Fitting a helical minibinder to a Hallella T9SS protein

How can a small helical protein settle on a surface that mixes charged groups with oily ones? Charged and polar groups give up water when they are covered and need partners in return, while aromatic and aliphatic side chains need a close fit. The target here, a T9SS type A sorting domain-containing protein from Hallella, poses both problems across a patch of strands and loops.

Target sequence: MQLELTADEDGTQRYPINPIHDCDTAYLEVAKAEERPLLAKAEVFLADDSNDKVEEGYIDLAKQSLFKLGVALRASEGRTYEGHVRMWSEDMATKERTQVQGIDDEVIVSSSYDVPLFSYWLRKDNLPWADGHTYRIIVMGQWEGVDVELGHADEPSYCLKREGDLVTLFRGTPTQIEGVQAFGVRREGCRLVVSGSGTRTVRLYNANGQLVRQISTRGEQAVVSLRGMPKGAYLLRLEGKRNGCWRILWDGR

Starting binder, 66 residues: LKDLTDEERLQILEDFQKSVHGPGMEIFDRLDKKYPGDKKIIKADQQFNRDYARQYRQLRKLLYGE

Co-folded model of the target and the binder:
């Protein structure tokens, strides 16, 4: 019954529409589709107190008092990426985003080597993550003044889970919602059902910012099908008497 | 600088990143470890990154004859 929806954190909605939301906040970044292949790879990792990448994908704070989140950036083959990069963690339950402190830099990245960015040191007493919660790790950059998520749109998101003293980083499934009783939007299988009244427009954008579906309606429901769409992150935008924007993580099924 | 190849220019820029940005980040990493959350250190780290980006662009401009 429930469709769990994510409002995108990018307080950087630069495409001609700035979202205004009464129940959540989300932003749309649109880049030209033909000119926006993957701009930079963004490989998220944990680093131990010696700055070594943790290959096991977890830190046990009972054994190790300090660690960092990091991201290795590399531009696509034959390209250079320049932009301001930030990292966010989005609580999958509450949809609240918290900036990962220390990853907030202007970067210049080539295709021939990795450029690492690191959070400030994380300790048990300064973690922004609640016990028992799972977070999506979001690496945001800019392209021609538009904020975009870095990384491959067709790869699983990086996710982080806190379980007491255990912090685990893993690749997650893009679709993480089965029906959420939220402000007028729910998922029914491969369909997004947008409830409401009055004249309104529903738009769906892919991770590259391309508009992939648009419906205008006056009815009680509008249906946006995800059938046959590539897995990845999408933005659902509602414009009308009430505005809203939700991030949809679609697993392709 | 006209006799440099594009490959040599890119290598010089990579060397600049590894020699300046990398060690600078490592220094601020050590300071953050000892003095977590210190506002002066955070400010200096942010300023270092801005200065690095400016210097990198100046070096690139020089290498490409601008």
């Amino acid at each position: 019954m429930q469709l769990e929806l994510t409002a995108d954190e990018d307080g950087t909605q630069r495409y001609p529409i700035n979202p205004i939301h009464d129940c959540d906040t989300a932003y749309l970044e649109v880049a030209k589709a033909e000119e926006r292949p993957l701009l930079a790879k963004a490989e998220v990792f944990l680093a131990d107190d010696s700055n070594d990448k943790v290959e096991e994908g977890y830190i046990d704070l009972a054994k190790q008092s300090l660690f960092k989140l990091g991201v290795a950036l590399r531009a696509s083959e034959g390209r250079t990426y320049e932009g301001h990069v930030r990292m966010w963690s989005e609580d999958m339950a509450t949809k609240e985003r918290t900036q990962v402190q220390g990853i907030d830099d202007e970067v210049i990245v080539s295709s021939s080597y990795d450029v690492p960015l690191f959070s400030y040191w994380l300790r048990k007493d300064n973690l922004p993550w609640a016990d028992g919660h799972t977070y999506r790790i979001i690496v945001m950059g800019q392209w021609e003044g538009v904020d975009v998520e870095l990384g491959h749109a067709d790869e699983p998101s990086y996710c982080l889970k806190r379980e007491g003293d255990l912090v685990t980083l893993f690749r997650g499934t893009p679709t993480q919602i089965e029906g959420v009783q939220a402000f007028g939007v729910r998922r029914e299988g491969c369909r997004l059902v947008v409830s409401g009244s009055g004249t309104r427009t529903v738009r769906l954008y892919n991770a590259n910012g391309q508009l992939v579906r648009q419906i205008s309606t006056r009815g009680e429901q509008a249906v946006v099908s995800l059938r046959g769409m590539p897995k990845g992150a999408y933005l659902l935008r509602l414009e009308g008497k009430r505005n809203g924007c939700w991030r949809i993580l679609w697993d392709g099924r | 600088l006209k006799d440099l190849t594009d490959e040599e220019r890119l290598q010089i820029l990579e060397d600049f990143q590894k020699s300046v940005h990398g060690p600078g980040m490592e220094i601020f990493d050590r300071l953050d470890k000892k003095y977590p959350g210190d506002k002066k250190i955070i400010k200096a780290d942010q300023q270092f990154n801005r200065d690095y980006a400016r210097q990198y662009r100046q070096l690139r401009k020089l290498l490409y004859g601008e």

All structures and binding outcomes below come from prediction, and none has been measured. In the starting model, the binder's first helix runs from the target's Tyr113 to its Tyr120 and Trp121, while the second meets the target's Tyr120, Ile108 and acidic Glu82, Asp105 and Glu106. Each mutant alters the running best, initially the starting binder, and is compared with it.

1. Does the D32L mutant hold on to the target more tightly? Result: Seemingly not; its predicted grip loosens. The binder's Asp32, in helix 1, rests against the target's Tyr120 and Trp121 and hydrogen-bonds to the Trp121 backbone. Leucine's side chain cannot make that bond, which may matter in this design, but the mutant has no reliable modelled pose to check.

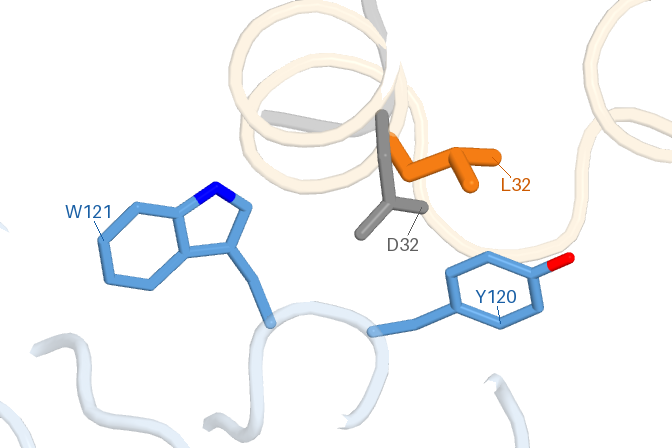
D32L laid onto the earlier design's pose, with the old side chain gray, the new one orange and the target's Tyr120 and Trp121 blue. Each close-up shows one of several predicted models, with close polar atoms joined by dashes; the text goes by what most predictions agree on, which may be fewer bonds.

2. Does D29Y raise binding? Result: It doesn't; it lowers predicted binding. Asp29, on the binder's first helix, forms a salt bridge with the target's Lys68 and hydrogen bonds with its Asn51 and Trp121. The mutant cannot be placed with confidence, but a bulky, neutral ring plausibly suits this polar cluster less than a short acid does.

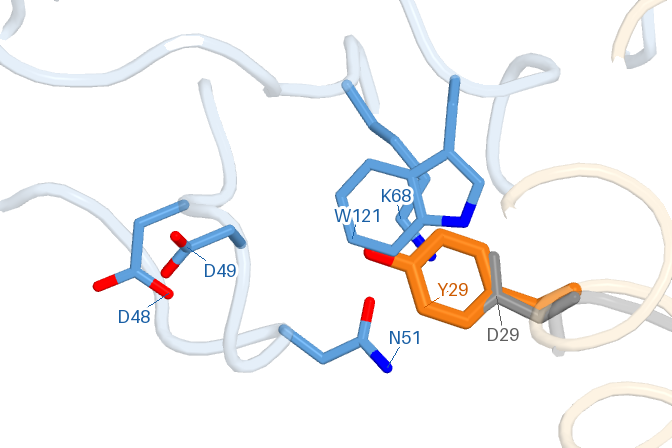
D29Y overlaid on the earlier pose, with the target's Asp48, Asp49, Asn51, Lys68 and Trp121.

3. Is R60A predicted to strengthen or weaken binding? Result: It is predicted to weaken it. The binder's Arg60, late in helix 2, pairs its charge with the target's Glu82. Alanine has neither the reach nor the polar groups to replace it, a likely cost, though the mutant's position on the target is uncertain.

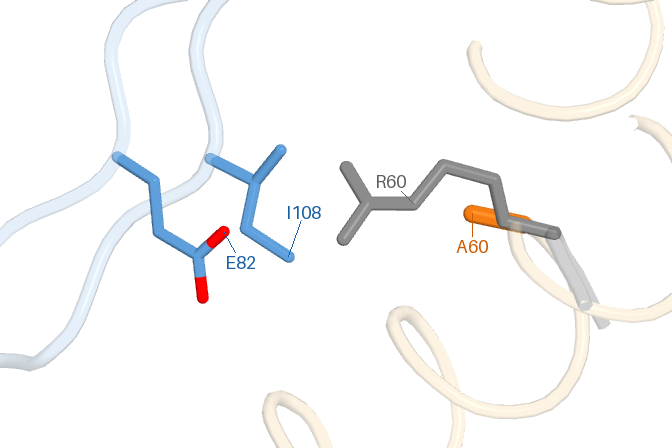
R60A beside the target's Glu82 and Ile108.

4. Would dropping A53H from the panel mean missing a better binder? Result: No, it is predicted to bind about the same. Ala53, in the binder's second helix, only grazes the target's Glu106 and Ile108. Histidine lies against both and against Val107 between them, and hydrogen-bonds to the Glu106 backbone. Perhaps the cost of burying a polar ring offsets these contacts. The starting binder remains the running best.

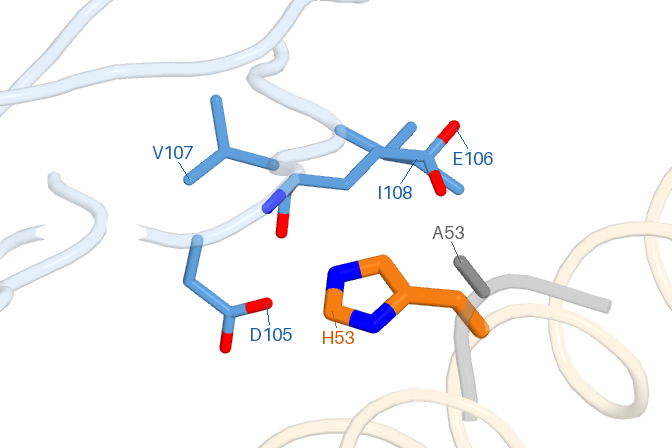
A53H with the target's Asp105, Glu106, Val107 and Ile108.

5. Does the D32Q mutant grip the target more firmly? Result: Apparently not; its modelled hold weakens. Glutamine could in principle keep the hydrogen bond from the binder's Asp32 to the target's Trp121 backbone, but it is longer and uncharged. No dependable pose emerges, so we can only infer that polarity alone is not enough here.

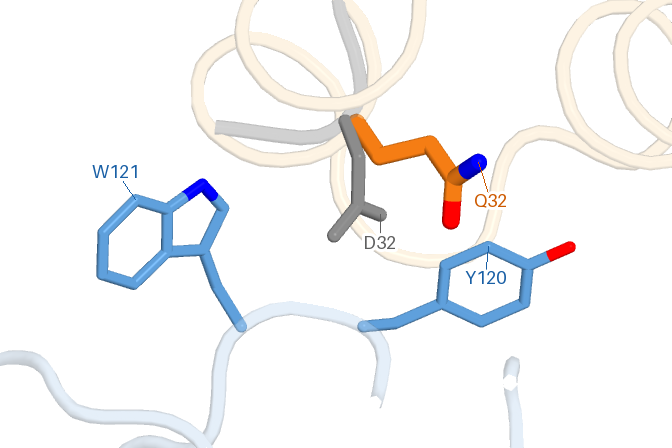
D32Q superimposed on the earlier pose, near the target's Tyr120 and Trp121.

6. Can you say whether N49Y raises binding? Result: It doesn't; computed binding falls. The binder's Asn49, in helix 2, sits against the target's Asp105 and hydrogen-bonds to it. Tyrosine may be too long to reproduce that arrangement, although the model leaves its contacts unresolved.

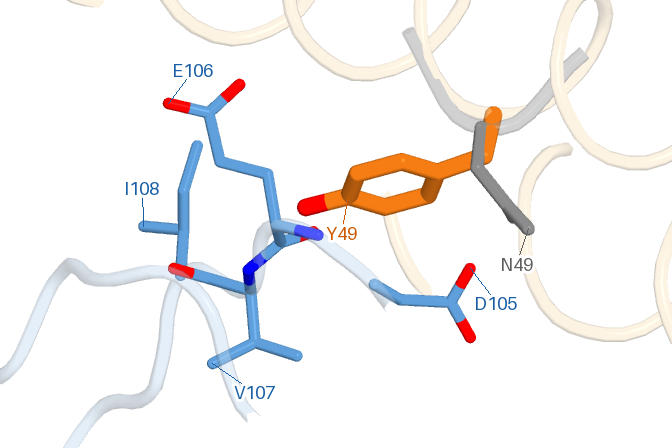
N49Y laid onto the earlier pose, with the target's Asp105, Glu106, Val107 and Ile108.

7. Should we expect L10E to strengthen or weaken binding? Result: It is predicted to strengthen it greatly. Leu10, early in the binder's first helix, has no lasting contact with the target. Glutamate hydrogen-bonds to the target's Ser110 and leans on its Ser112. Serine hydroxyls are good partners for a carboxylate, so this probably anchors one end of the interface. Meanwhile, the binder's Arg60 trades its salt bridge with the target's Glu82 for a hydrogen bond to Thr80. L10E becomes the running best.

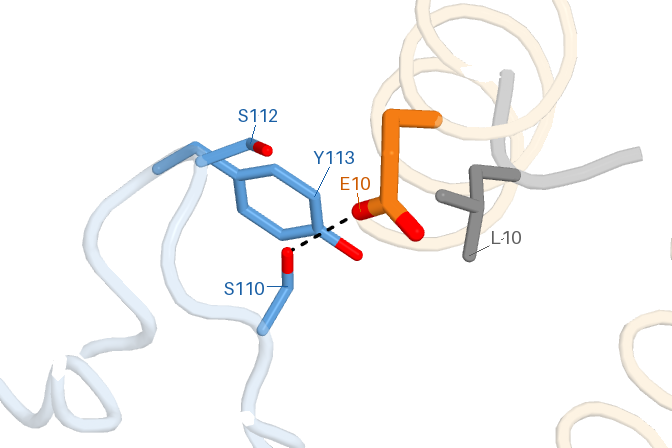
L10E with the target's Ser110, Ser112 and Tyr113.

8. If we set Y56K aside, do we miss a better binder? Result: No; predicted binding declines steeply. In the running best, Tyr56 of helix 2 lies against the target's Ile108 and hydrogen-bonds to its Tyr113. Lysine swaps the broad ring for a flexible, charged chain, presumably a poor neighbour for isoleucine. The mutant finds no convincing pose.

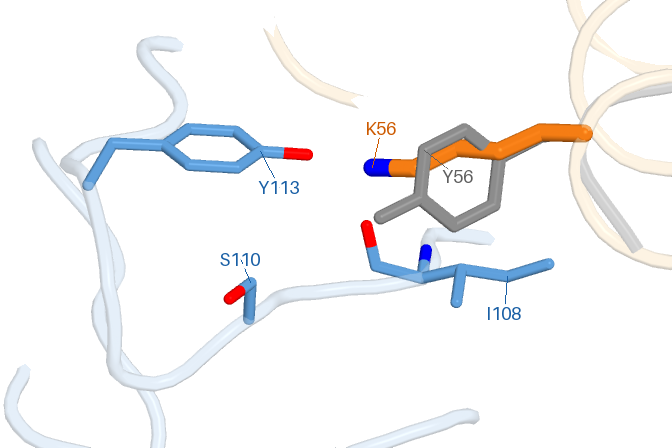
Y56K overlaid on the earlier pose, with the target's Ile108, Ser110 and Tyr113.

9. Does the D32I mutant cling more tightly? Result: Seemingly not; its predicted grip loosens sharply. The binder's Asp32 still touches the target's Tyr120 and Trp121 and bonds to the latter's backbone. Isoleucine lacks a polar tip and branches close to the helix backbone. Either feature could hurt, but without a trustworthy pose the cause stays open.

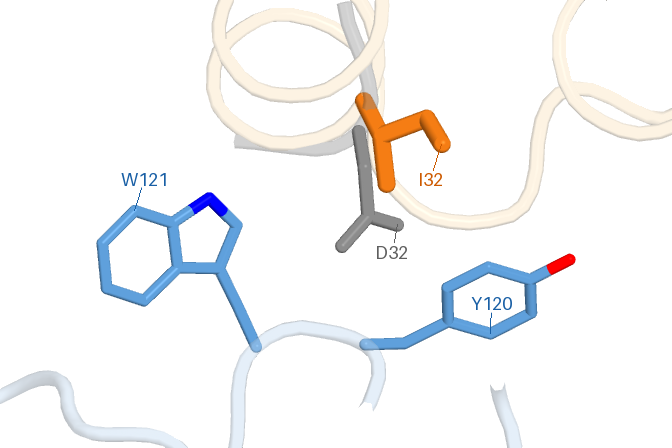
D32I next to the target's Tyr120 and Trp121.

10. Does A53V increase binding? Result: It does, according to the prediction. Where the binder's Ala53 only brushes the target's Glu106 and Ile108, valine nestles against both, although the binder's Arg57 loses touch with Ile108. Since histidine adds contacts here without benefit, a compact nonpolar filling seems to be what helps. The running best is now L10E/A53V.

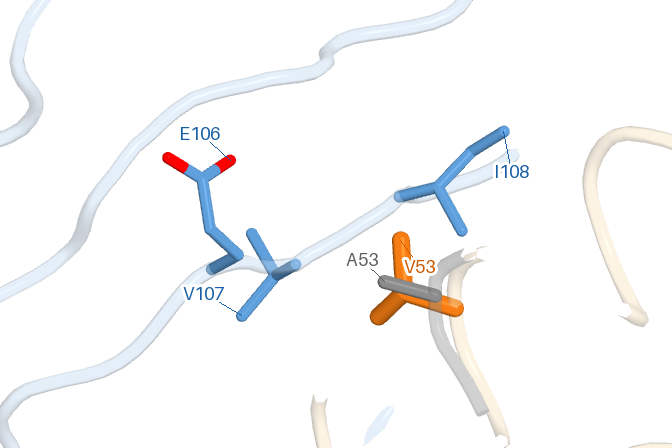
A53V with the target's Glu106, Val107 and Ile108.

11. On this running best, is N49Y predicted to strengthen or weaken binding? Result: It is predicted to weaken it. Tyrosine still touches the target's Asp105 but gives up the hydrogen bonds that the binder's Asn49 makes to that residue and to the Glu106 backbone. Contacts also shift elsewhere: the binder's Gln17, Met25 and Arg57 each gain one, while its Asp32 leaves the target's Tyr120. The lost hydrogen bonds probably outweigh the gains.

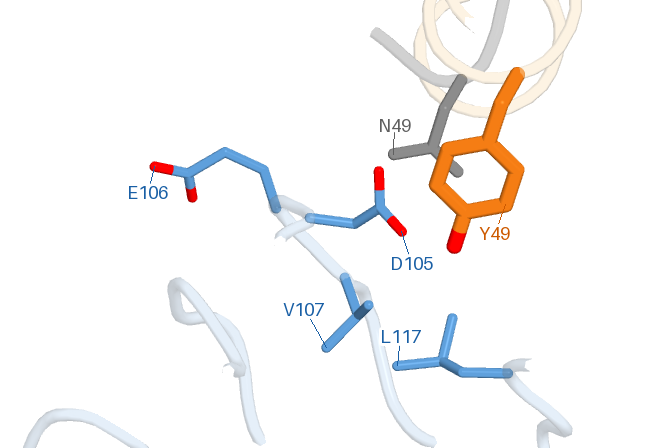
N49Y among the target's Asp105, Glu106, Val107 and Leu117.

12. Would passing over D32L in this background mean missing a better binder? Result: No, its expected binding is about the same. Leucine stays against the target's Tyr120 but loses aspartate's contacts with Trp121, hydrogen bond included. The binder's Arg57 regains the target's Ile108, and its Lys33 loses a backbone hydrogen bond to the target's Arg123. The same mutation hurts the starting binder, so support from L10E/A53V may make the Trp121 bond dispensable. The running best keeps Asp32.

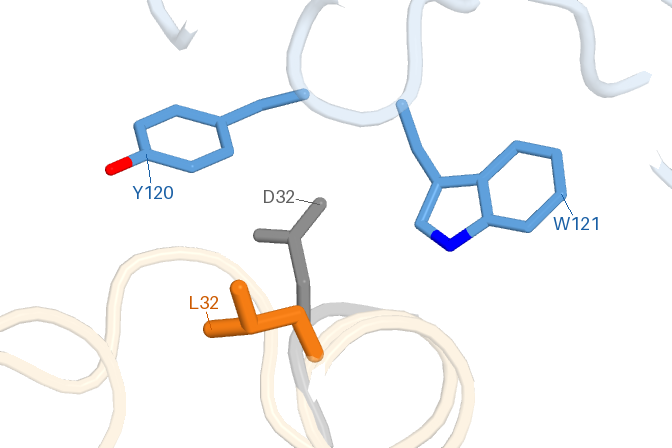
D32L beside the target's Tyr120 and Trp121.

13. Does the I42F mutant take a tighter hold? Result: Apparently not; its computed hold is far weaker. The binder's Ile42, in helix 2, rests on the target's Tyr120, and so does phenylalanine. The larger ring may fit poorly, but the contacts do not explain the drop.

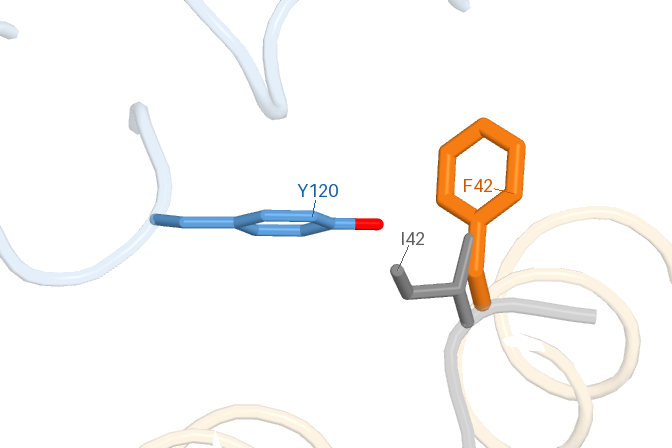
I42F with the target's Tyr120.

14. Would you say D45K raises binding? Result: It does in the model. In the running best, Asp45 of helix 2 hardly reaches the target's Tyr120. Lysine lies against that ring, forms a salt bridge with the target's Asp105 and hydrogen-bonds to its Gly102 backbone. A long chain with a positive tip seems well matched to an aromatic residue near an acid. The binder's Gln17, Gln46 and Arg50 also gain contacts, with the target's Val115, Asp104 and Glu106 respectively. D45K joins the running best.

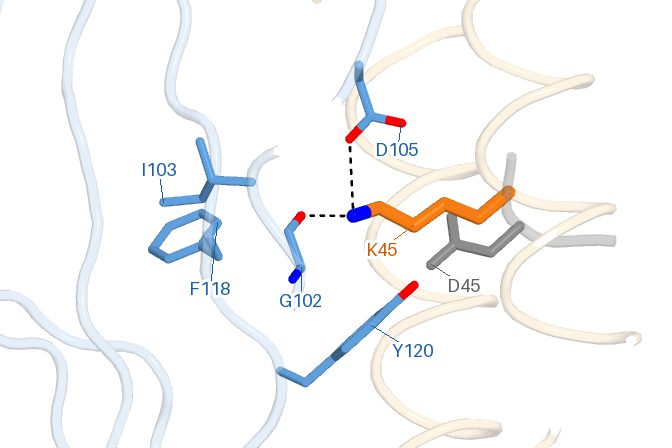
D45K with the target's Gly102, Ile103, Asp105, Phe118 and Tyr120.

15. Is D29E expected to strengthen or weaken binding? Result: It is expected to weaken it severely. The binder's Asp29 holds the target's Lys68 by a salt bridge and its Trp121 by hydrogen bonds and packing. Glutamate loses these, instead bonding to the target's Asn51 and touching its Phe118. The binder's Arg60 recovers its salt bridge, but its Gln17, Lys45 and Val53 each lose a packing contact. With the charge unchanged, the extra methylene probably puts the acid out of position.

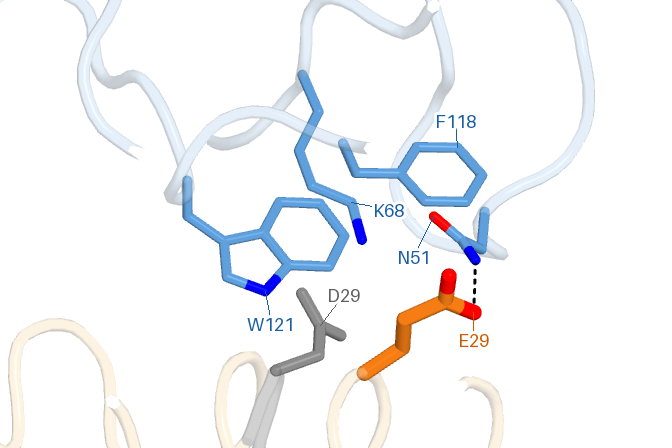
D29E among the target's Asn51, Lys68, Phe118 and Trp121.

16. Would leaving out E14I cost us a better binder? Result: No; modelled binding falls a long way. At this helix 1 position, glutamate and isoleucine both lie against the target's Tyr113. The nearby binder residue Glu10, however, loses its hold on the target's Ser110 and Ser112. That indirect loss may explain the decline, despite new polar contacts from the binder's Gln17, Lys33 and Arg60.

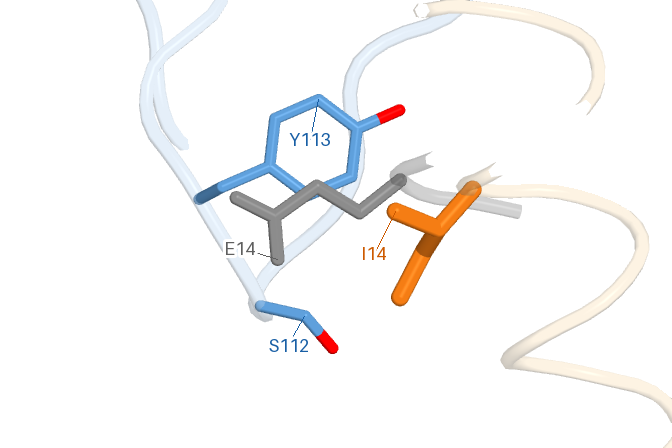
E14I with the target's Ser112 and Tyr113.

The best design overall is L10E/D45K/A53V, which has a confidently modelled interface and is predicted to bind far better than the start.

Final sequence: LKDLTDEEREQILEDFQKSVHGPGMEIFDRLDKKYPGDKKIIKAKQQFNRDYVRQYRQLRKLLYGE

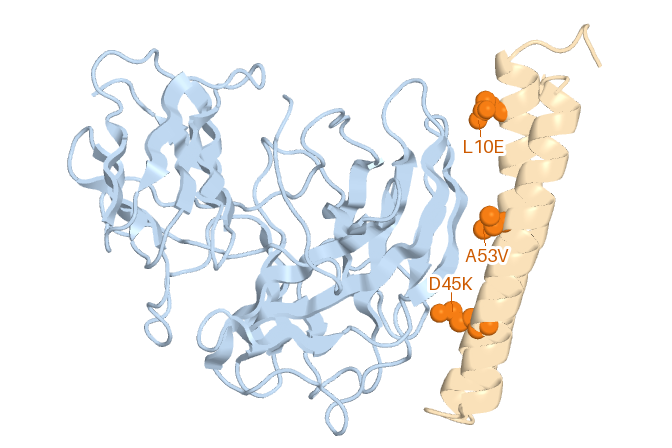
The whole final complex, with the target pale blue, the binder pale orange and the side chains that differ from the start as orange spheres.

What, then, does this target want? On the binder's first helix, the predictions favor glutamate at position 10 to meet the target's Ser110 and Ser112, glutamate at 14 beside its Tyr113, and the short aspartate at 29 for its Lys68 and Trp121. Aspartate is also the safest choice at 32, where leucine is tolerated only in an improved background.

On the second helix, they favor isoleucine at 42 against the target's Tyr120, lysine at 45 and asparagine at 49 as partners for its Asp105, compact valine at 53 and aromatic tyrosine at 56 over its Ile108, and a long, polar arginine at 60 to reach its Thr80 or Glu82. They argue against aromatic rings at binder positions 29, 42 and 49, a longer acid at 29, isoleucine at 14 or 32, glutamine at 32, lysine at 56 and alanine at 60.